Designing a minibinder against phosphinothricin acetyltransferase

How does a small protein hold on to a surface made largely of loops? The site in question, on phosphinothricin acetyltransferase from Phycisphaerae, mixes alanines and valine with aromatic rings and a run of lysines and arginine. A partner has to cover nonpolar surface without stranding the charged and hydrogen-bonding groups next door.

Here is the target: MRIRLMQREDCGPVADVLNHAISTGIAHFGTVMTNEDEVRADWEATRAVYPWLVAGSDDDSFIGFAKASAWKSRKAYAWTVESGIYLVEGAQGKGVGSALYESLFTALRAQGYRVVLAGVSVPNPASERLHETLGMRRVGDIAPAGYKHGQWVDVRIYQKLLSPCDGTDIPMPIRDVQSTWDELEAKKQVNT

And here is our 64-residue starting binder: MKLSYDEEEEGYWAEVDGNAYFLDALGRIWRYDADDDDDDDDNGVIVGYLPSASLSDFLRFVAR

The two are predicted to dock like this:
Amino acid sequence: MRIRLMQREDCGPVADVLNHAISTGIAHFGTVMTNEDEVRADWEATRAVYPWLVAGSDDDSFIGFAKASAWKSRKAYAWTVESGIYLVEGAQGKGVGSALYESLFTALRAQGYRVVLAGVSVPNPASERLHETLGMRRVGDIAPAGYKHGQWVDVRIYQKLLSPCDGTDIPMPIRDVQSTWDELEAKKQVNT
Amino acid sequence: MKLSYDEEEEGYWAEVDGNAYFLDALGRIWRYDADDDDDDDDNGVIVGYLPSASLSDFLRFVAR
């Protein structure tokens, strides 16, 4: 399994896995199917500042993706992101989610982000276990948070502190995704 | 097009064709739709990124 930055060719598979989540469950609050062009537009607009990571099998088949996005627009929130993660059907329980999120958190920390928030529609035992096993703290439930597929849906909010946030610590300016990723990849090669 | 500087948020507003755009100090470009009566600033979407946060590049971006 290899984890890499998303490429333009991944927009189709990303749209497909999102659409599976939209159409078959409560894990994604979208009620209208997306498409490759919408995914590409979002990716192109955000990828310089927010990482989009893809997991591929040994033959480079798409297994899933994880990304970060802005939580809120005001300057005070600039160091907090939301995360999302989606795997193709049948890829669960194989360590793919943990590997994607560990790589995402490593990139976000290196960029200078400080806080990750993840909303999990509950019940979703696999996703709940993933977030808890990664050491994310449950900070609250929004019950109910939304309405989808004829039912009210609760959302559990998890938090990851990427580095300590004490009252004297001044956050760094946020670095771009590509240069940060290149540095992380170069360190892996030096340590072999 | 109307242009202004927001001293509190340290960025530039540009209004083009009824949409508001905001270039923040981090270089992110936000768009806020004209028909949105919501005063909550959480309704913006990121539509681009300018590494230098240059005003001239921002004006070119929104003029497209």
């Amino acid at each position: 399994m290899r984890i890499r930055l998303m490429q333009r060719e991944d927009c189709g598979p990303v749209a497909d896995v999102l659409n599976h989540a939209i159409s078959t469950g409560i894990a994604h609050f979208g009620t209208v199917m997306t498409n490759e062009d919408e995914v590409r537009a979002d990716w192109e607009a955000t990828r310089a500042v927010y990482p989009w990571l893809v997991a591929g099998s040994d033959d480079d088949s798409f297994i899933g993706f994880a990304k970060a996005s802005a939580w809120k627009s005001r300057k005070a929130y600039a160091w907090t992101v939301e995360s999302g993660i989606y795997l193709v059907e049948g890829a669960q329980g194989k360590g793919v989610g943990s590997a994607l999120y560990e790589s995402l958190f490593t990139a976000l920390r290196a960029q200078g982000y400080r806080v990750v928030l993840a909303g999990v529609s509950v019940p979703n035992p696999a996703s709940e276990r993933l977030h808890e096993t990664l050491g994310m703290r449950r900070v609250g439930d929004i019950a109910p948070a939304g309405y989808k597929h004829g039912q009210w849906v609760d959302v559990r909010i998890y938090q990851k502190l990427l580095s300590p946030c004490d009252g004297t610590d001044i956050p760094m300016p946020i670095r771009d995704v590509q240069s940060t990723w290149d540095e992380l990849e170069a360190k892996k090669q030096v340590n072999t | 097009m109307k242009l202004s500087y927001d001293e509190e948020e340290e960025g530039y507003w540009a209004e083009v064709d009824g949409n508001a755009y905001f270039l923040d100090a981090l270089g992110r470009i936000w768009r806020y739709d004209a028909d949105d009566d919501d005063d909550d600033d959480d309704n913006g979407v990121i539509v681009g990124y300018l590494p230098s946060a240059s005003l001239s590049d921002f004006l070119r971006f929104v003029a497209r």

Every structure we discuss is a model, and every gain, loss or tie is a computational estimate rather than a measurement. A script chooses the mutations, always on the binder, and each design is built on and compared with the current lead. We begin with a binder that cannot be placed reliably on the target.

Design 1. Ile46→Met brings a predicted gain in complex formation. The binder now has a defined position, with Met46, on its fifth strand, resting against the target's Thr46 and Tyr50. Methionine is longer and more flexible than the branched isoleucine, which may let it settle between those side chains. This becomes the current lead.

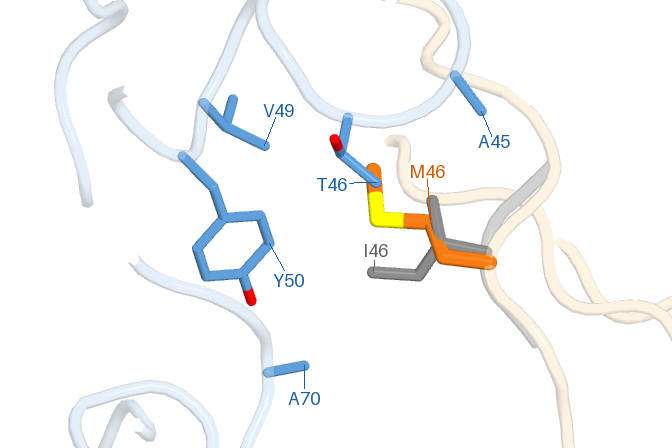
Ile46→Met near the target's Thr46, Val49 and Tyr50, with the old side chain in gray, the new one in orange and the target's residues in blue. The close-ups each come from a single predicted structure, whose polar contacts are dashed; the description keeps to bonds found in a majority of the models.

Design 2. Applied to the current lead, Ala25→Pro/Trp30→Phe/Asp36→Ile/Asp41→Leu favors binding in the model. Pro25, in a loop, makes a new contact with the target's Lys75. On the fourth strand, the smaller Phe30 keeps tryptophan's contact with target Ser73 but lets go of Ala70. Position 36 stays clear of the interface. Loop residue 41 gives up a salt bridge to target Arg74, and instead lies against that arginine and hydrogen-bonds through its backbone to Ser73.

The neighbors respond too. The binder's Asp38 and Asp42 gain backbone hydrogen bonds to target Arg74 and Ser73 respectively, and its Arg28 meets target Ala78, although its Glu9 loses a bond to the backbone of target Lys75. We cannot divide the credit from this design, and we keep all four mutations.

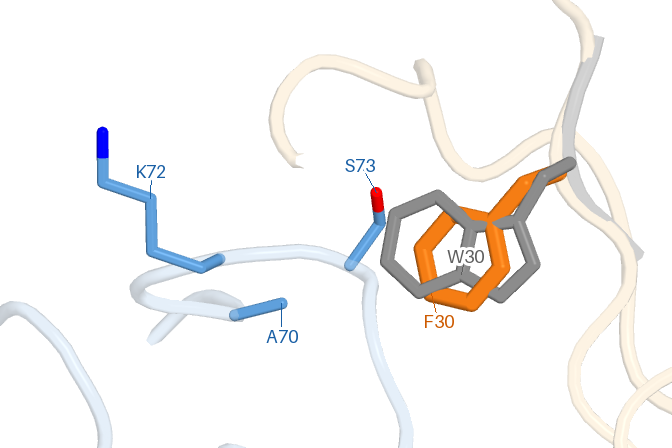
Trp30→Phe beside the target's Ala70, Lys72 and Ser73.

Design 3. With Glu8→Tyr/Met46→Thr/Gly48→Ile/Tyr49→Met, predicted affinity sinks far below the current lead. No dependable placement remains. In the lead, the binder's Glu8 and Gly48 only graze target Lys75 and Ala45, while Met46 and Tyr49 cover the target's Thr46, Ala48, Val49 and Tyr50. Reshaping that much of the fifth strand plausibly spoils the fit, though no single mutation can be blamed. The lead stays.

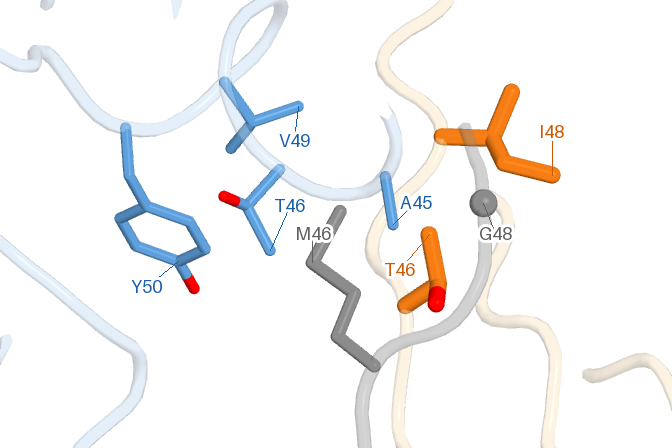
Met46→Thr and Gly48→Ile with the target's Ala45, Thr46, Val49 and Tyr50.

Design 4. For Leu41→Asp, computed affinity decreases relative to the current lead. This undoes just one mutation from design 2, so it isolates the leucine's contribution. Asp41 makes no lasting contact, and the binder's Asp38 and Asp42 lose their backbone bonds to target Arg74 and Ser73. The binder's Glu9 and Phe30 recover their earlier contacts, evidently without making up the difference. An acid looks like the natural partner for arginine, but leucine against the arginine's hydrocarbon stem seems to seat this loop better. We keep Leu41.

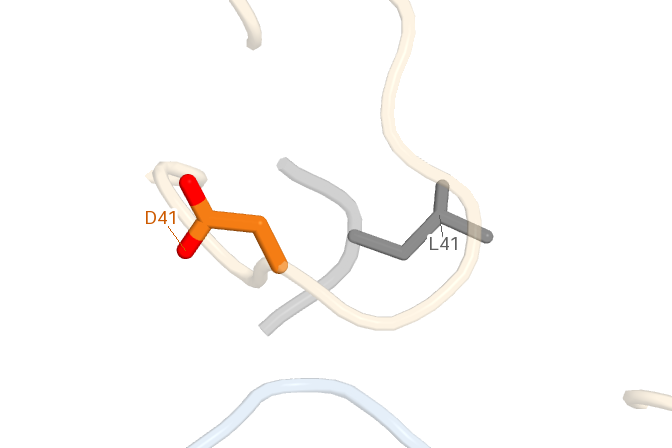
Leu41→Asp, with the old binder laid onto the new pose and no target residue close enough to draw.

Design 5. Tyr49→Arg is expected to weaken binding greatly. The tyrosine lies across the target's Ala48 and Val49. Arginine keeps Val49, loses Ala48 and forms a salt bridge with target Asp176. The likely lesson is that an exposed ion pair, competing with water, is poor compensation for tyrosine's fit over small nonpolar side chains. Tyr49 stays.

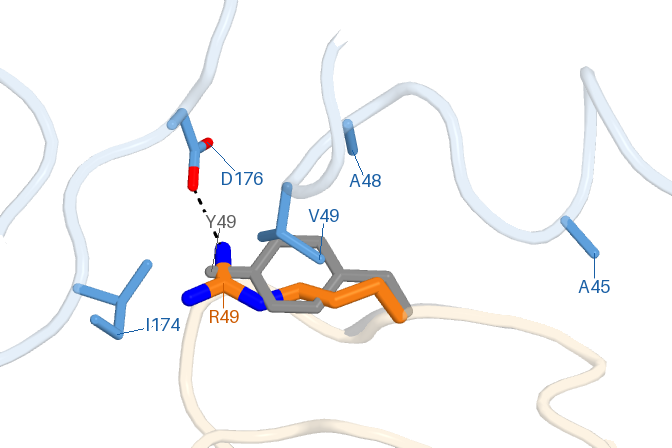
Tyr49→Arg among the target's Ala45, Ala48, Val49, Ile174 and Asp176.

Design 6. Here's the takeaway for Phe30→Lys: modelled binding deteriorates sharply. The phenyl ring rests on target Ser73, and with lysine the model cannot settle on a complex. We have removed a flat surface and put a positive charge near the target's Lys72 and Arg74, and either could be responsible. Phe30 stays.

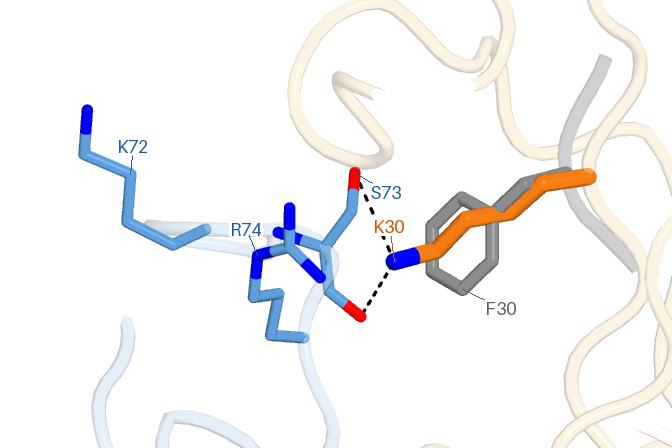
Phe30→Lys near the target's Lys72, Ser73 and Arg74.

Design 7. The predicted consequence of Glu10→Asp/Asn43→Asp/Gly44→Ala/Met46→Phe is a large loss. Again the binder's position is uncertain. In the lead, Glu10 leans on target Lys75, Asn43 brushes Lys72 and Ser73, and Gly44 bonds through its backbone to Ser73. Alanine might restrict that loop's shape, and a rigid ring might not fit where Met46 does, but these effects are not separated. We discard the set.

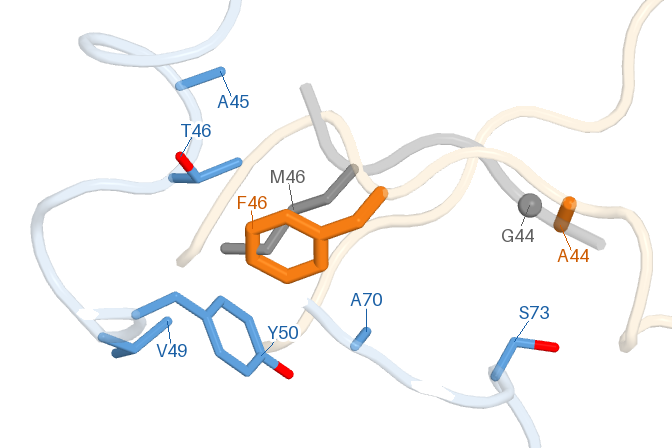
Met46→Phe and Gly44→Ala with the target's Thr46, Tyr50, Ala70 and Ser73.

Design 8. Leu26→Phe is computed to favor binding. The leucine, in a binder loop, hardly reaches target Ala78, whereas phenylalanine contacts Lys75, Ala78 and Trp79. The binder's Glu9 also regains its hydrogen bond to the backbone of target Lys75. A lysine stem, a methyl group and an indole offer a good bed for an aromatic ring, which probably explains the gain. This is our new lead.

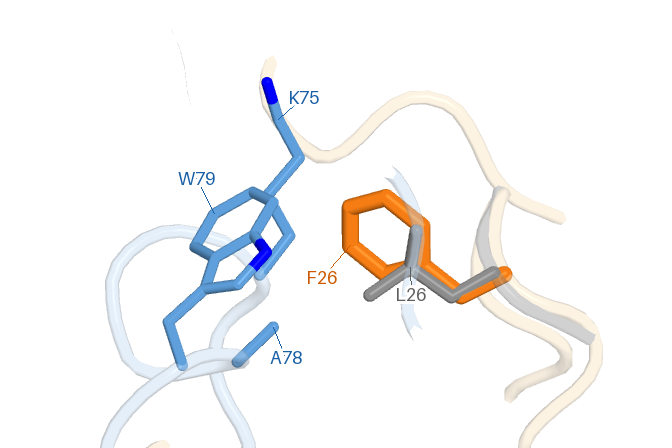
Leu26→Phe with the target's Lys75, Ala78 and Trp79.

Design 9. The Phe30→Trp/Tyr32→Glu/Met46→Tyr/Tyr49→Ser variant's predicted affinity falls far below the current lead. With no credible complex, we can only look at what is disturbed: the contact of Phe30 and the hydrogen bond of Tyr32 with target Ser73, plus both nonpolar contacts of the fifth strand. Serine is probably too small to cover target Ala48 and Val49, but it is only one suspect. The lead is unchanged.

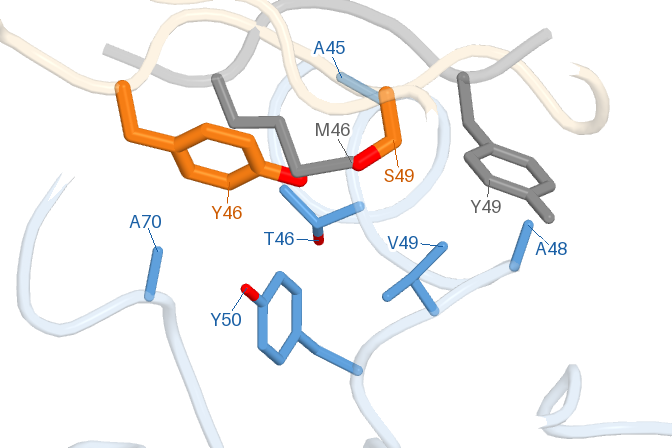
Met46→Tyr and Tyr49→Ser with the target's Thr46, Ala48, Val49 and Tyr50.

Design 10. For Glu9→Asp/Asp42→Glu/Val47→Tyr, modelled affinity is lower than the current lead's. Asp9 keeps the salt bridge to target Arg74, but no longer lies along it or bonds to the Lys75 backbone. Glu42 keeps its backbone bonds to target Ser73 but loses its salt bridge to Arg74, and Leu41 slips off that arginine. Tyr47, like valine, only skims target Ala45. New contacts from the binder's Asn43 to target Lys72 and Met46 to target Val49 do not compensate. The charges are unchanged, so geometry around the arginine may be the issue. We set these mutations aside.

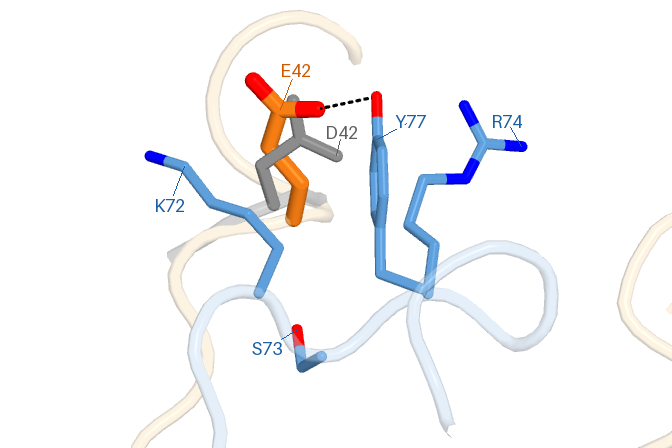
Asp42→Glu beside the target's Lys72, Ser73, Arg74 and Tyr77.

Design 11. Ser56→Ala is expected to leave binding about as it is. This position is in the binder's helix, and neither side chain has a steady partner on the target. The current lead keeps its serine.

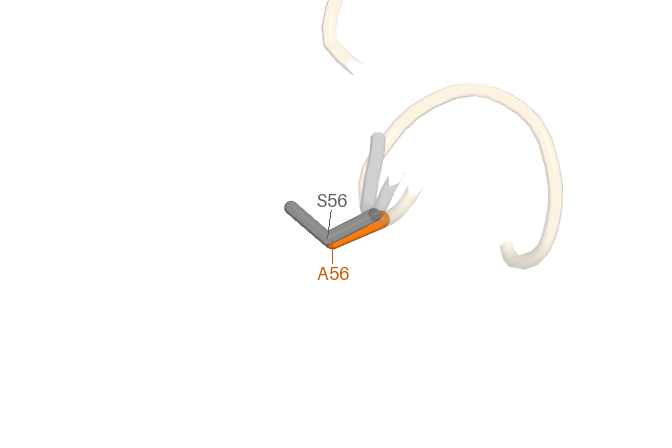
Ser56→Ala, with no target residue close enough to draw.

Design 12. With Glu10→Asp/Phe26→Pro/Arg28→Phe/Phe30→Trp, predicted binding deteriorates severely. The binder loses its defined position. In the lead, Glu10 forms a salt bridge with target Lys75, Phe26 sits against Lys75, Ala78 and Trp79, and Arg28 hydrogen-bonds to Tyr50 while touching Ala78. Proline cannot offer the same broad surface, and a phenyl ring cannot donate arginine's hydrogen bond. Those losses, perhaps with the extra bulk at 30, could explain the result. The lead stays.

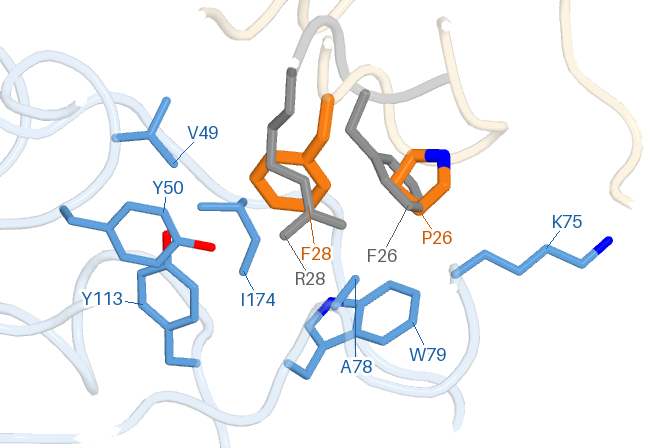
Arg28→Phe and Phe26→Pro with the target's Tyr50, Lys75, Ala78 and Trp79.

Design 13. Glu8→Asp/Glu9→Asp/Leu41→Lys/Met46→Tyr produces a large computed loss in complex formation. No reliable arrangement emerges. Two loop acids near target Arg74 and Lys75 are shortened, a positive charge replaces the leucine against Arg74, and a ring replaces the methionine against Thr46 and Tyr50. Repulsion and poor fit are both plausible, and we carry nothing forward.

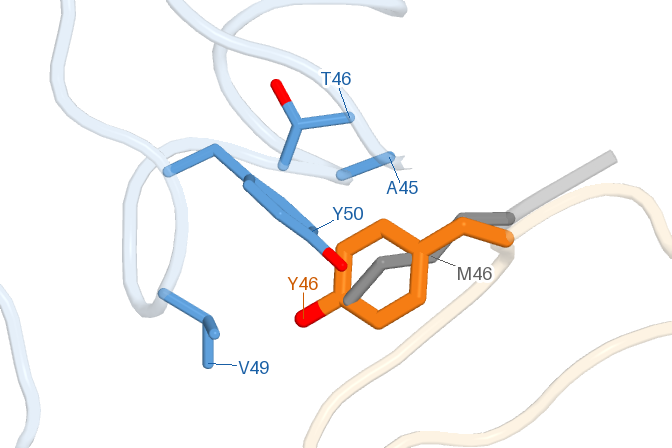
Met46→Tyr near the target's Ala45, Thr46, Val49 and Tyr50.

Design 14. Applied to the current lead, Asn19→Leu is essentially binding-neutral in the model. Neither residue, on the binder's third strand, engages the target, so the added nonpolar surface has no partner there. We keep Asn19.

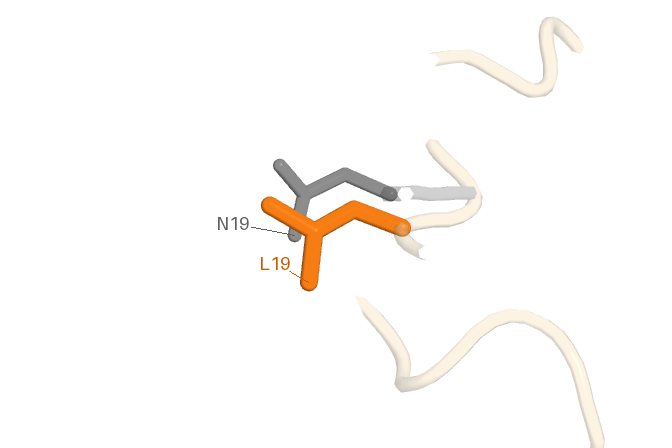
Asn19→Leu, with no target residue near enough to show.

Design 15. With Tyr32→Phe/Asp39→Ala/Arg60→Ala, predicted affinity rises above the current lead. Phe32, on the fourth strand, gives up tyrosine's hydrogen bond to target Ser73 and now only grazes it. Loop position 39 and helix position 60 have no steady contact before or after. Meanwhile the binder's Leu41 gains a backbone-to-backbone hydrogen bond with target Arg74, and Asp42 stops lying against that arginine while keeping its salt bridge. The loop may be seated better, but the mutated residues' own contacts don't explain the gain. All three go forward.

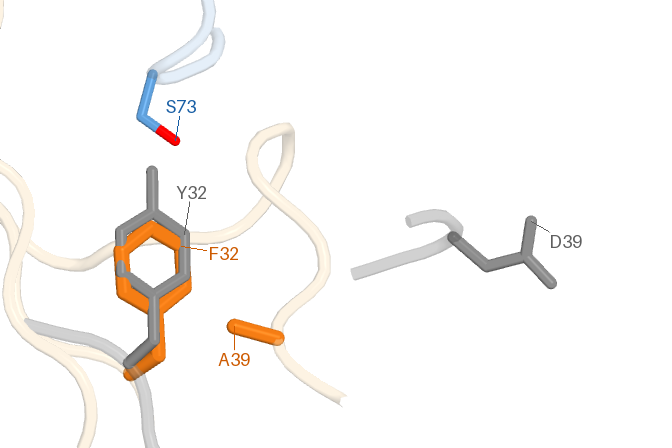
Tyr32→Phe and Asp39→Ala, with the target's Ser73.

Design 16. For Arg28→Gln/Gly44→Asp/Met46→Leu/Tyr49→Phe, computed affinity is far below the current lead's. The model can no longer place the binder with confidence. Some of these swaps look mild, but each alters an interface residue: Arg28 at target Tyr50 and Ala78, Gly44 at Ser73, and Met46 and Tyr49 on the nonpolar patch. Keeping the last two hydrophobic does not rescue this combination, and we retain the lead.

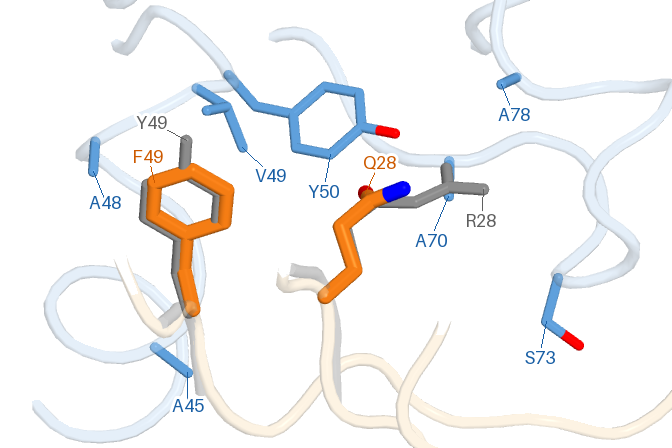
Arg28→Gln and Tyr49→Phe, with the variant laid onto the earlier design's pose near the target's Ala48, Val49, Tyr50 and Ala78.

Design 17. Asp42→Arg is expected to weaken binding. The aspartate touches target Lys72, bonds backbone to backbone with Ser73 and forms a salt bridge with Arg74. Arginine loses these and lies against Arg74, positive charge beside positive charge. The binder's Leu41 gains contact with target Ser73 but loses its backbone bond to Arg74. Repulsion probably unsettles the loop, so Asp42 stays.

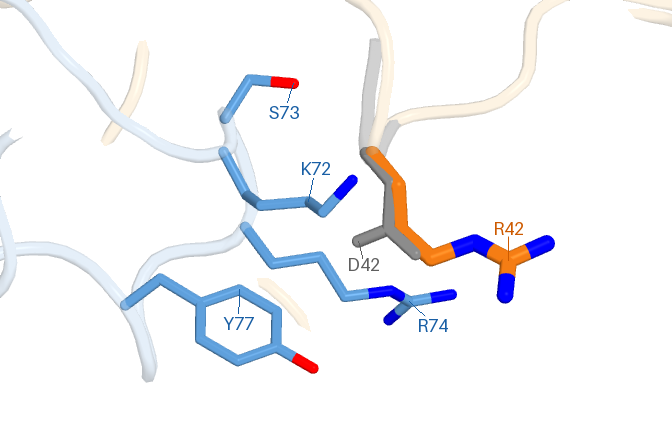
Asp42→Arg with the target's Lys72, Ser73, Arg74 and Tyr77.

Design 18. Here's the takeaway for Glu9→Asp: predicted binding holds roughly steady. The shorter acid no longer lies along target Arg74 but keeps the salt bridge, and the binder's Glu10 gains contact with target Lys75. Charge seems to matter more than length here. That hints that the other mutations drive the loss in design 10, though the background differs. We keep Glu9.

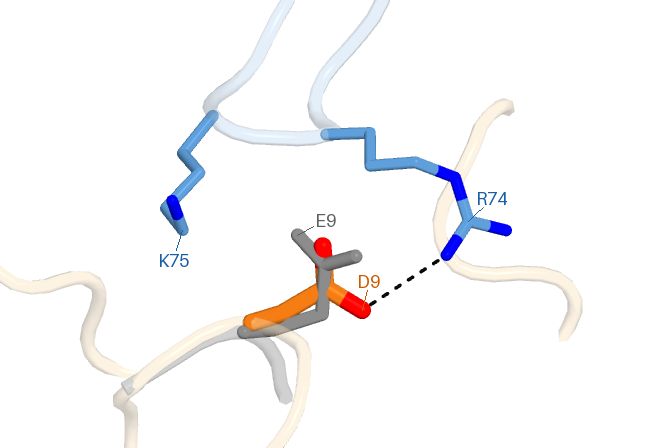
Glu9→Asp beside the target's Arg74 and Lys75.

Our best binder is therefore design 15, which accumulates the mutations of designs 1, 2, 8 and 15. It has a confidently modelled interface and is predicted to bind far better than the starting protein.

Its sequence is: MKLSYDEEEEGYWAEVDGNAYFLDPFGRIFRFDADIDDADLDNGVMVGYLPSASLSDFLAFVAR

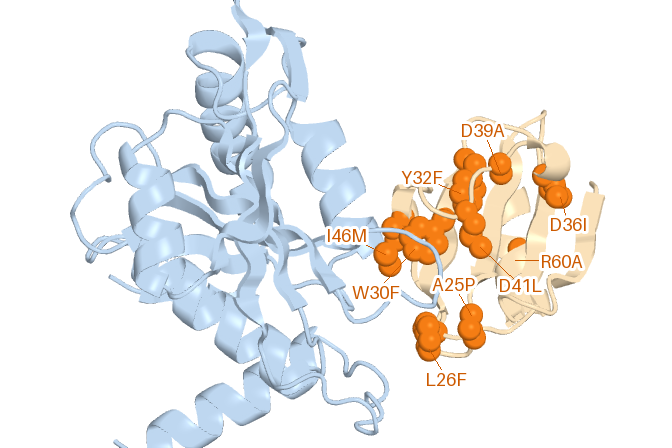
The whole final complex, with the target in pale blue, the binder in pale orange and the side chains that differ from the start as orange spheres.

So what does this target want? On its nonpolar patch, the predictions favor a flexible methionine at binder position 46 against target Thr46 and Tyr50, and a tyrosine at 49 over Ala48 and Val49. They favor phenyl rings at 26, against the target's Lys75, Ala78 and Trp79, and at 30, against Ser73. The binder's Arg28 links the two regions by reaching target Tyr50 and Ala78, although it is never tested alone.

Along the target's basic loop, the predictions favor acids at binder positions 9 and 42 for Arg74, with either length tolerated at 9 and aspartate the best supported at 42. The binder's Glu10 pairs with target Lys75. Position 41 does better with leucine than with aspartate, and its backbone, with those of Asp42 and Gly44, hydrogen-bonds to the target's Ser73 or Arg74.

The predictions disfavor lysine at 30, arginine at 42 or 49, and replacing several interface residues at once. Above all, they caution against prizing a possible salt bridge over a side chain that already fits.